Engineer: A lysine on a helix of our target, phosphoribosylglycinamide formyltransferase-1, reaches toward an aspartate of the starting nanobody.

The target sequence is: MTNEQRAEALIQKYGFDFKKISKEEIRLLIKTEITHFQEGSSEYLRLLCGYLYCIGDISDVSLIERAKYDLNMDVGCMIDQEWIDSLKNGGIEDEYVRTRDEIIKSFIFYYKDFKAEDYEMYL

The nanobody starts as: QVQLVESGGGVVQPGRSLRLSCAASGFSVSTLDMGWYRQAPGKQRELVASINSDEGYTNYADSVKGRFTISRDNSKNTMYLQMNSLKPEDTAVYYCARLVYLDPYSIELKYYWGQGTQVTVSS

Computed backbone of the complex, before any changes:
């Protein structure tokens, strides 16, 4: 599967009821991708890190940081520093960080209509 | 020959404590993500507690936070669940499990389950 196809499959499997998503499953998928990054777009790994953000466990900051900084510049740009900063500050608004609710709404808005077929013409 | 064998279940009065053990063979408890799950009659199996192999981070269901503690002893290749302040709603079959990622080019995950140990909390 391409990274976009894996991202679409994740959205179909997990949806957006974050309280029902197993963070253990998401953590394993991230750890495996960090050690064996599939060549291509960062969409799969970005989505996984976004899921951990939306679940909201501060202990996952270090894993999201590993994903952002340990692979390549494309992944580093695509995984938003705002997610890390928001987890660390407890989800409060500041000059450069939106509230947790605003960030979650943005995540849902971006991914609710995500289709792997929209990326196939660039392959 | 991967095996998970739970023990330590029993019948106890409310407010008492139990310690569950999960003896692992065929793999090291330090190398995989593992957890305790429970299933009450007529209900779905639910996560109780988990422990991450890499970071040692733990996670708990809200219903058991502050009462239950997951741990592991790598020298005995055993995972534990310390259950304090037991309540009748904790009555269930308790399972230990390990989570594995089968194919890094898909999103396919697999749980390996023990046989379960019964915990009954009643006056």
């Amino acid at each position: 599967m391409t990274n976009e196809q894996r991202a679409e499959a994740l959205i179909q499997k997990y949806g957006f009821d974050f309280k029902k998503i197993s963070k253990e499953e998401i953590r394993l998928l991230i750890k495996t991708e960090i050690t064996h990054f599939q060549e291509g777009s960062s969409e799969y790994l970005r989505l996984l890190c976004g899921y951990l953000y939306c679940i909201g466990d501060i202990s996952d900051v270090s894993l999201i940081e590993r994903a952002k900084y340990d692979l390549n510049m494309d992944v580093g740009c695509m995984i938003d520093q705002e997610w890390i900063d928001s987890l660390k500050n407890g989800g409060i608004e500041d000059e450069y960080v939106r509230t947790r609710d605003e960030i979650i709404k943005s995540f849902i808005f971006y991914y609710k209509d995500f289709k792997a077929e929209d990326y196939e013409m660039y392959l | 020959q991967v095996q998970l064998v739970e023990s330590g279940g029993g019948v106890v009065q409310p407010g008492r404590s139990l310690r569950l053990s999960c003896a692992a063979s065929g793999f090291s408890v330090s190398t995989l993500d593992m957890g305790w799950y429970r299933q009450a009659p007529g209900k779905q199996r639910e996560l109780v507690a988990s422990i991450n192999s890499d970071e040692g981070y733990t996670n708990y269901a809200d219903s058991v936070k502050g009462r239950f503690t997951i741990s592991r002893d790598n020298s005995k290749n055993t995972m534990y669940l310390q259950m304090n302040s037991l309540k009748p709603e904790d009555t269930a079959v308790y399972y230990c499990a390990r989570l594995v990622y089968l194919d890094p080019y898909s999103i396919e995950l697999k749980y390996y389950w023990g046989q379960g140990t019964q915990v009954t909390v009643s006056s």

How do they meet?

Analyst: All structures and binding effects here are computed estimates, with no experimental test behind them. Numbering runs sequentially along each chain, without an antibody scheme. That lysine is target Lys31, which forms a salt bridge with binder Asp33 in CDR1. In CDR2, Glu55 pairs with target Arg66. CDR3 lays Leu99, Tyr101, Ile107 and Leu109 against the target's helices.

Engineer: What does changing binder asparagine 52 to aspartate do?

Analyst: The mutant ranks better and becomes the running best. In CDR2, Asn52 only grazes target Lys31, whereas Asp52 rests against it and forms a salt bridge. The two side chains are similar in size, so the negative charge probably explains the gain.

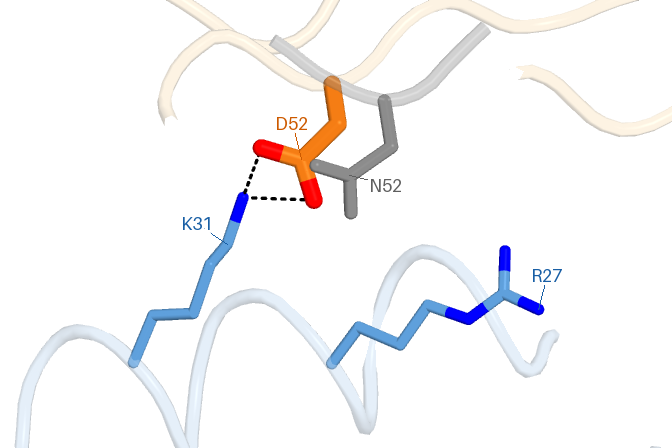
Asparagine 52 to aspartate is shown near target Arg27 and Lys31, with the old side chain gray, the new one orange and target residues blue. Throughout, dashed lines are the polar contacts of just the one model drawn; the discussion ignores those that don't recur across predictions.

Engineer: And aspartate 54 to leucine with tyrosine 111 to threonine?

Analyst: That ranks far worse, with no reliable pose. Asp54 lies at the edge of target Lys31, while Tyr111 in CDR3 leans on target Glu25 and hydrogen-bonds to it. Threonine may be too short to do that, though either change could be responsible.

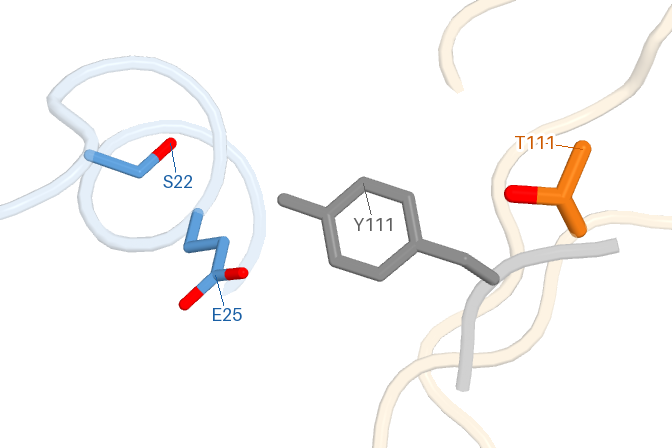
Tyrosine 111 to threonine is shown beside target Ser22 and Glu25.

Engineer: What about proline 104 to glutamine and tyrosine 105 to glutamate?

Analyst: The pair is predicted to be very damaging. The original CDR3 residues make backbone hydrogen bonds with target Arg6 and Met1, respectively. The mutant cannot be placed with confidence, perhaps because losing proline's rigidity or tyrosine's ring alters the loop.

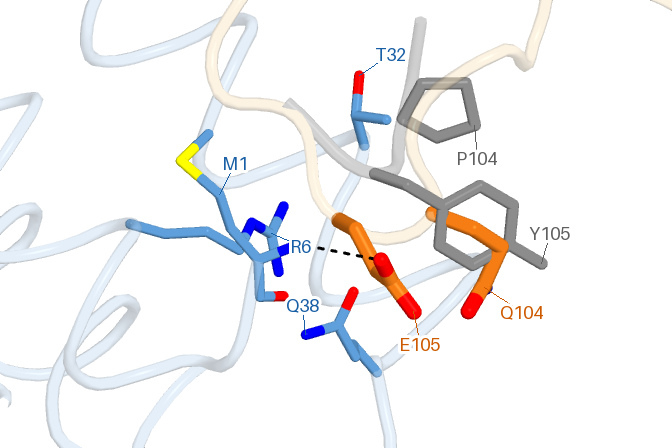
Proline 104 to glutamine and tyrosine 105 to glutamate appear with target Met1, Arg6 and Gln38.

Engineer: How does leucine 99 to tyrosine fare?

Analyst: It is a far poorer predicted binder. Leu99 in CDR3 sits against target Glu25 and Leu28, and tyrosine yields no dependable complex. The larger ring and its polar hydroxyl may not fit against this helix.

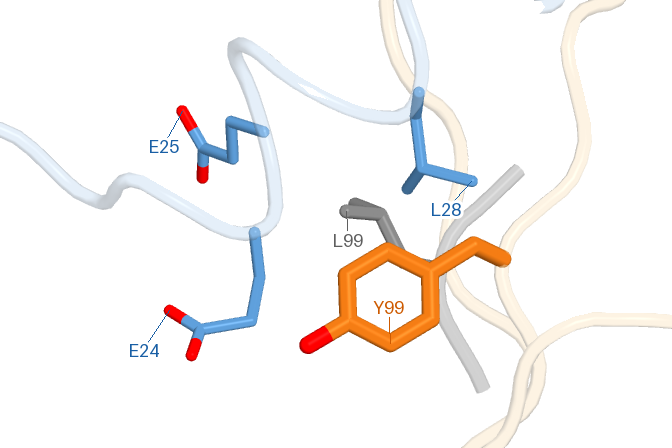
Leucine 99 to tyrosine is drawn with target Glu24, Glu25 and Leu28.

Engineer: Suppose we change isoleucine 107 to phenylalanine and tyrosine 111 to serine?

Analyst: The result is far inferior by the score, and its pose is uncertain. Ile107 in CDR3 nestles among target Arg6, Ala9, Leu10, Lys13 and Tyr44. Phenylalanine could crowd that pocket, and serine could fall short of target Glu25, but the effects are not separated.

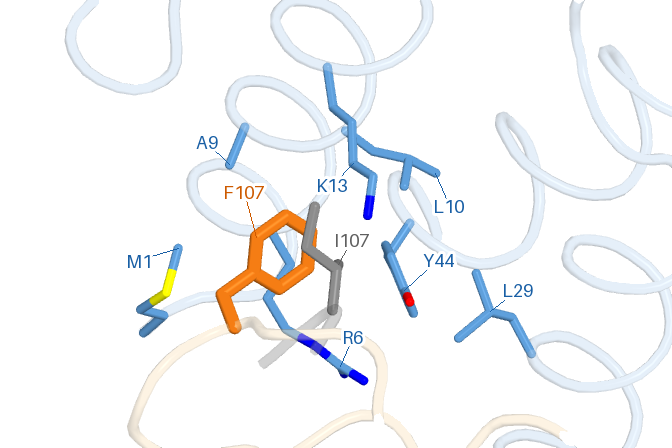
Isoleucine 107 to phenylalanine is shown among target Arg6, Ala9, Leu10, Lys13 and Tyr44.

Engineer: And tyrosine 105 to glycine with tyrosine 111 to glutamate?

Analyst: This ranks far worse, without a trustworthy pose. Glycine may loosen the backbone that bonds to target Met1, while glutamate would replace a hydrogen-bond partner of target Glu25 with a like charge.

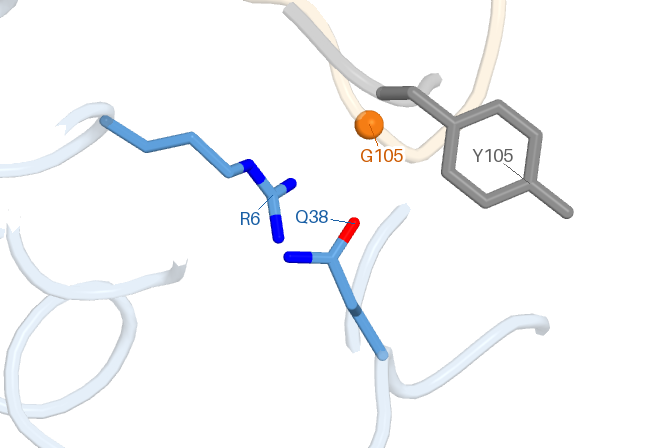
Tyrosine 105 to glycine appears near target Arg6 and Gln38.

Engineer: What of aspartate 33 to arginine, isoleucine 107 to threonine and tyrosine 111 to phenylalanine?

Analyst: Together they are predicted to be highly damaging. No clear pose emerges, so I can only infer causes. Arginine reverses the charge facing target Lys31, threonine offers the pocket less nonpolar surface, and phenylalanine lacks the hydroxyl for bonding to target Glu25.

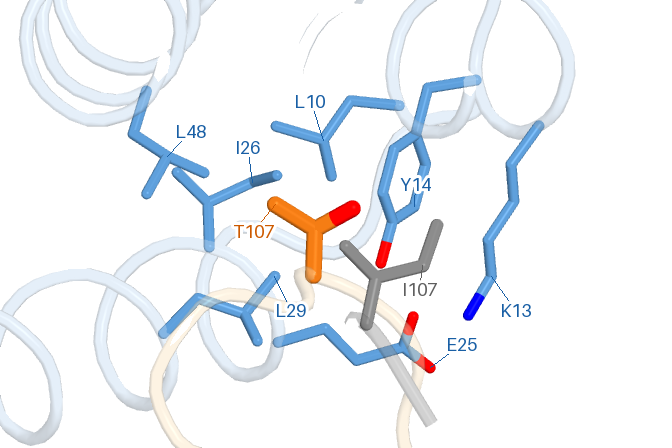
Isoleucine 107 to threonine is overlaid on the earlier design's pose, near target Leu10, Lys13 and Tyr14.

Engineer: What happens with aspartate 52 to serine?

Analyst: It ranks far worse. The salt bridge to target Lys31 gives way to a glancing contact, and binder Tyr105 loses its backbone bond to target Met1. Both neutral residues tried here, asparagine and serine, trail aspartate, which suggests that charge matters.

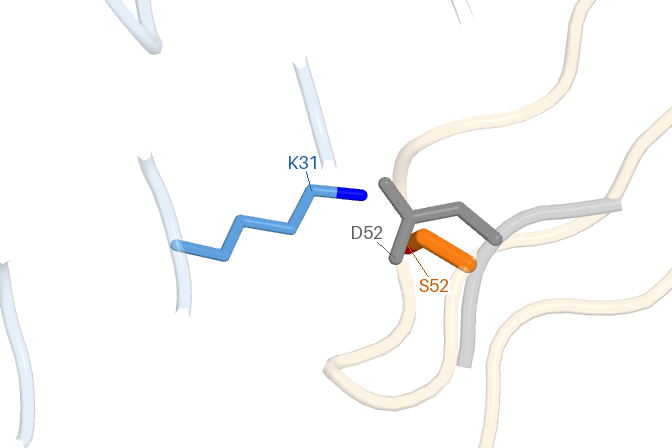
Aspartate 52 to serine is shown beside target Lys31.

Engineer: And aspartate 33 to tryptophan with serine 50 to arginine?

Analyst: That is a much poorer predicted binder, with no credible placement. In the running best, Asp33 pairs with target Lys31, and Ser50 in CDR2 hydrogen-bonds to target Glu24. Arginine might seem to suit a glutamate, but either bulky replacement may lack room.

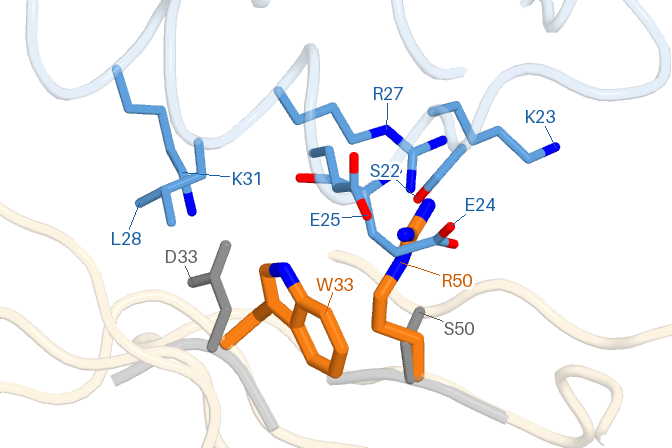
Aspartate 33 to tryptophan and serine 50 to arginine are overlaid on the earlier pose, near target Glu24, Arg27 and Lys31.

Engineer: How about serine 53 to tyrosine, asparagine 59 to lysine and tyrosine 101 to proline?

Analyst: The combination is predicted to be advantageous and becomes the running best, retaining Asp52. In CDR2, position 59 trades hydrogen bonds to target Lys23 and Glu24 for a salt bridge to Glu24, still resting on Lys23. Position 53 only brushes target Lys31, as before. Pro101 keeps tyrosine's contact with target Leu28 and Thr32 but gives up Leu29.

Elsewhere, binder Asp52 and Glu55 gain salt bridges to target Arg27, and binder Asp54 gains one to target Lys31, while the backbone bonds to target Arg6 and Met1 disappear. Better charge pairing may outweigh those losses, though no single change can take the credit.

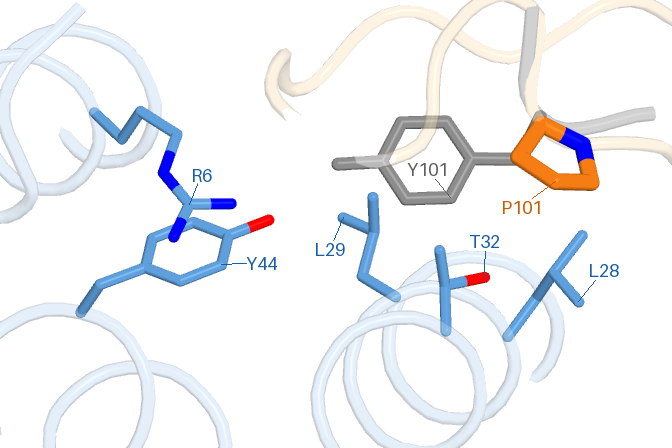
Tyrosine 101 to proline is drawn with target Leu28, Leu29 and Thr32.

Engineer: From there, what about leucine 32 to serine and tyrosine 53 to serine?

Analyst: This mutant is superior by the score, and both changes enter the running best. The restored Ser53 hydrogen-bonds to target Lys31, so a small hydroxyl side chain may fit better there. Position 32 in CDR1 has no stable target contact either way, although an indirect contribution is possible.

Binder Glu55 gains a hydrogen bond to target Ser62, and binder Leu99 now meets target Glu24. Binder Asp54 exchanges its salt bridge with target Lys31 for packing, and binder Tyr57 loses a hydrogen bond to target Ser59.

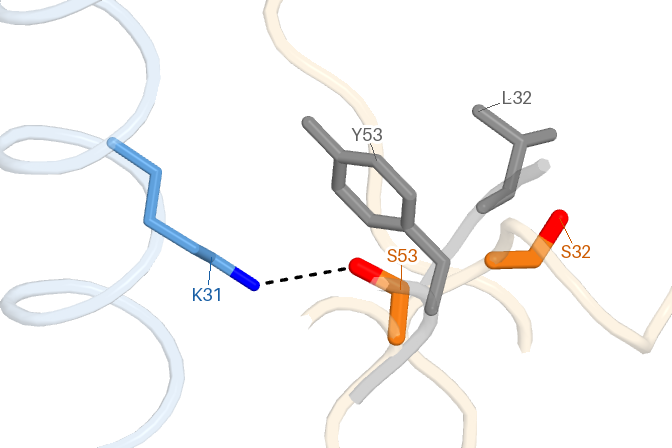
Tyrosine 53 to serine and leucine 32 to serine are shown with target Lys31.

Engineer: And proline 104 to threonine with leucine 109 to tryptophan?

Analyst: That ranks far worse than the new running best, and its pose is unresolved. Pro104 now rests on target His36, and Leu109 fits against target Glu25, Leu28 and Leu29. Tryptophan may be too large, or threonine may relax the CDR3 loop.

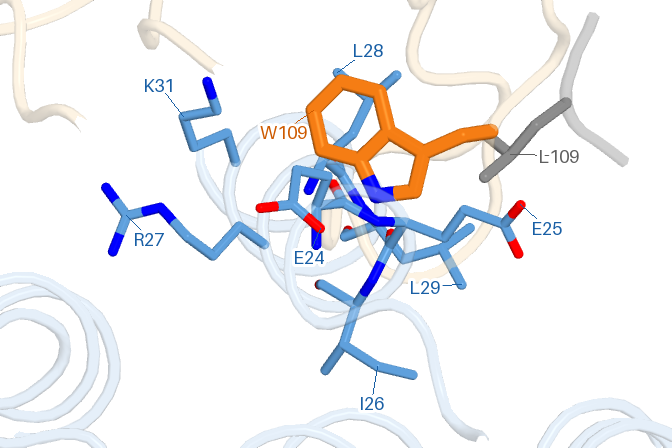
Leucine 109 to tryptophan is overlaid on the earlier pose, beside target Glu25, Leu28 and Leu29.

Engineer: What comes of aspartate 33 to phenylalanine and tyrosine 111 to serine?

Analyst: They are predicted to be severely damaging, leaving no reliable complex. Phenylalanine cannot form the salt bridge to target Lys31, and serine probably cannot reach target Glu25 as tyrosine does. Either loss could matter.

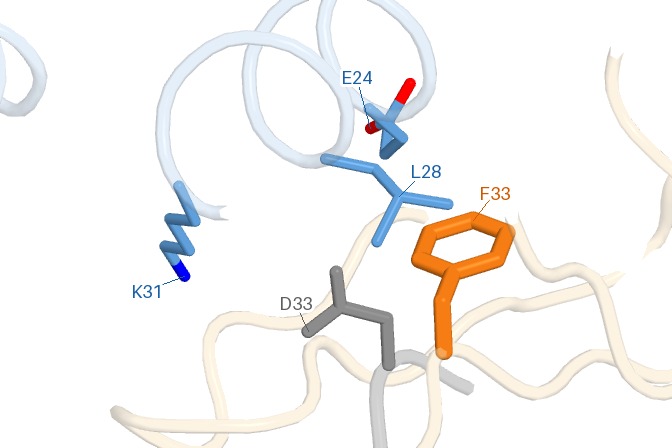
Aspartate 33 to phenylalanine appears with target Glu24, Leu28 and Lys31.

Engineer: How do aspartate 54 to glutamine and glutamate 55 to tyrosine compare?

Analyst: The mutant is far inferior by the score. Asp54 lies against target Lys31 and forms a salt bridge with target Arg66, whereas Gln54 merely skims that arginine. Tyr55 rests on the same arginine, replacing Glu55's hydrogen bond to target Ser62. Removing acids beside these basic residues plausibly costs more than the ring returns.

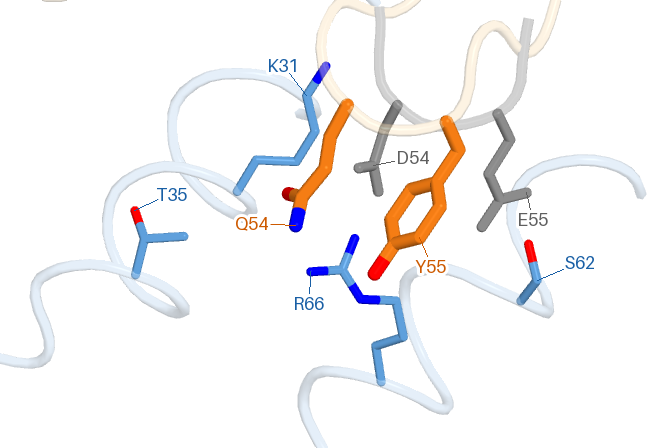
Aspartate 54 to glutamine and glutamate 55 to tyrosine are drawn with target Lys31, Ser62 and Arg66.

Engineer: And aspartate 33 to tryptophan, proline 101 to lysine and proline 104 to histidine?

Analyst: This is a far poorer predicted binder. Trp33 contacts target Glu24, abandoning the bridge to target Lys31. Lys101 touches target Leu29 and Thr32 but brings positive charge near target Arg6. His104 keeps contact with target His36 and adds a backbone bond to that arginine.

Although binder Leu47 gains contact with target Glu24, binder Ser50 loses its hold there. Target Arg27 also loses its bridge to binder Asp52 and has binder Lys59 close by. Poorer charge matching is a likely contributor.

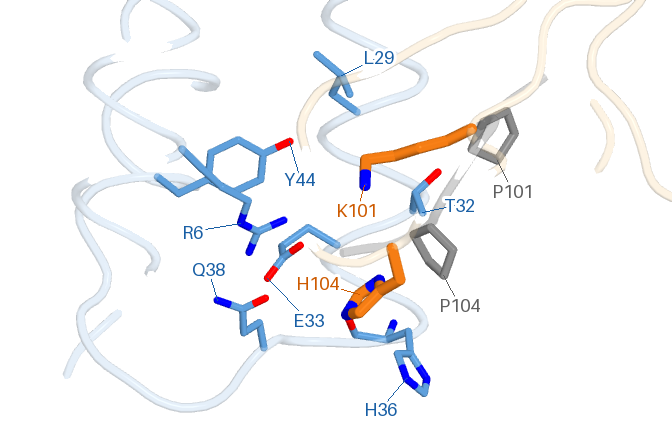
Proline 101 to lysine and proline 104 to histidine appear with target Arg6, Leu29, Thr32 and His36.

Engineer: What about glutamate 55 to glutamine, lysine 59 to tryptophan and proline 101 to phenylalanine?

Analyst: It ranks far worse, and the binder shifts. Gln55 loses the bond to target Ser62, Trp59 lies on target Arg27 instead of Lys23, and Phe101 meets target Leu29 instead of Leu28. Binder Leu47 again replaces Ser50 against target Glu24, and binder Asp52 loses its bridge to target Arg27. The larger rings may push these polar partners out of alignment.

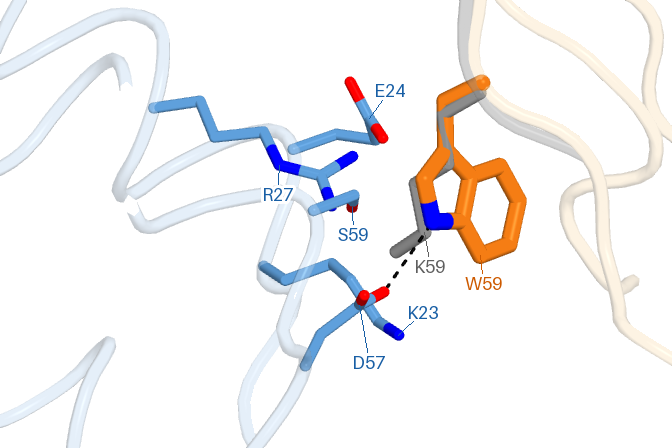
Lysine 59 to tryptophan is shown near target Lys23, Glu24 and Arg27, with the old binder laid onto the new pose.

Engineer: And serine 53 to glutamate, serine 106 to asparagine and leucine 109 to aspartate?

Analyst: The set is predicted to be strongly damaging, with no convincing pose. Ser53 bonds to target Lys31, while Ser106 in CDR3 has only faint target contacts. Aspartate at 109 would put charge against target Leu28 and Leu29, beside acidic Glu25, a plausible cause that is not tested alone.

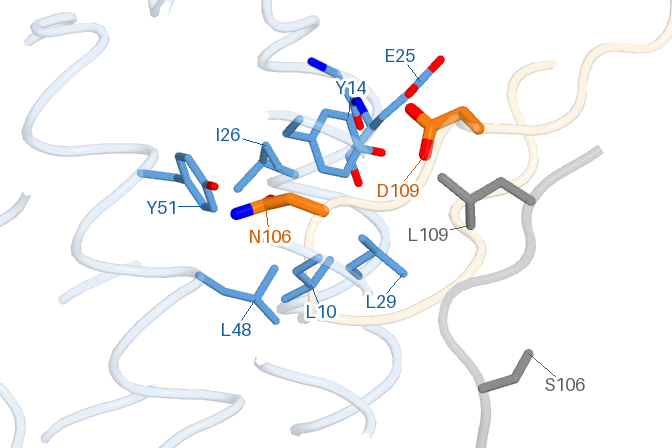
Leucine 109 to aspartate and serine 106 to asparagine are overlaid on the earlier pose, near target Leu10, Glu25 and Leu29.

Engineer: What does tyrosine 57 to aspartate do?

Analyst: It ranks worse. Tyr57 in CDR2 lightly brushes target Arg27, Ser59 and Ser62, while aspartate makes no lasting contact. Binder Asp54 loses its packing against target Lys31, and binder Glu55 its bond to target Ser62, so the ring may help position its neighbors.

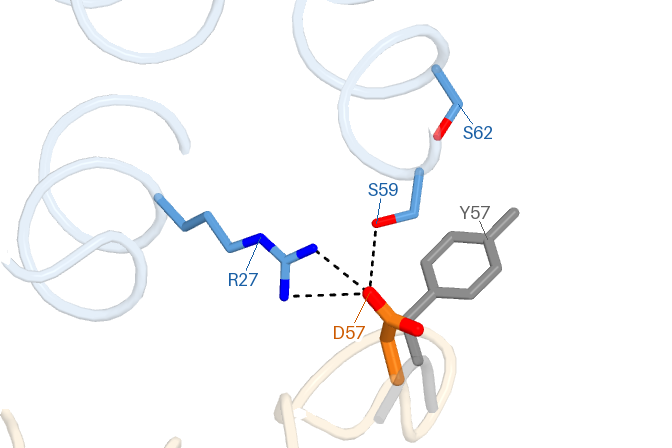
Tyrosine 57 to aspartate is drawn with target Arg27, Ser59 and Ser62.

Engineer: Which design is best overall?

Analyst: It is the one carrying leucine 32 to serine, asparagine 52 to aspartate, asparagine 59 to lysine and tyrosine 101 to proline. It ranks far better than the start, with a confidently predicted interface.

Its sequence is: QVQLVESGGGVVQPGRSLRLSCAASGFSVSTSDMGWYRQAPGKQRELVASIDSDEGYTKYADSVKGRFTISRDNSKNTMYLQMNSLKPEDTAVYYCARLVPLDPYSIELKYYWGQGTQVTVSS

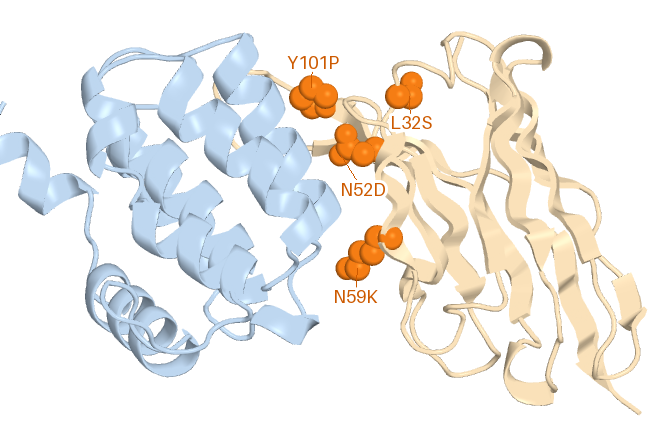
The final complex is shown with the target pale blue, the binder pale orange and side chains that differ from the start as orange spheres.

Engineer: So what does this target want from a binder?

Analyst: The predictions favor acids at binder positions 33, 52 and 54, facing the target's basic patch of Arg27, Lys31 and Arg66, with the clearest evidence for Asp52. Around them, binder Ser50, Ser53 and Glu55 supply hydrogen bonds. In CDR3, they favor medium-sized aliphatic side chains: Leu99 and Leu109 around target Leu28, and Ile107 in the pocket by target Leu10 and Tyr44. Binder Pro101 adds compact packing, and binder Tyr111 offers a ring and hydroxyl to target Glu25.

They disfavor tyrosine at binder position 99, a neutral residue at 52 and aspartate at 57, so extra negative charge seems useful only where it has a partner. Mutants with several changes also argue, less directly, against enlarging or polarizing the aliphatic contacts, replacing Tyr111, or bringing positive charge near the target's arginines.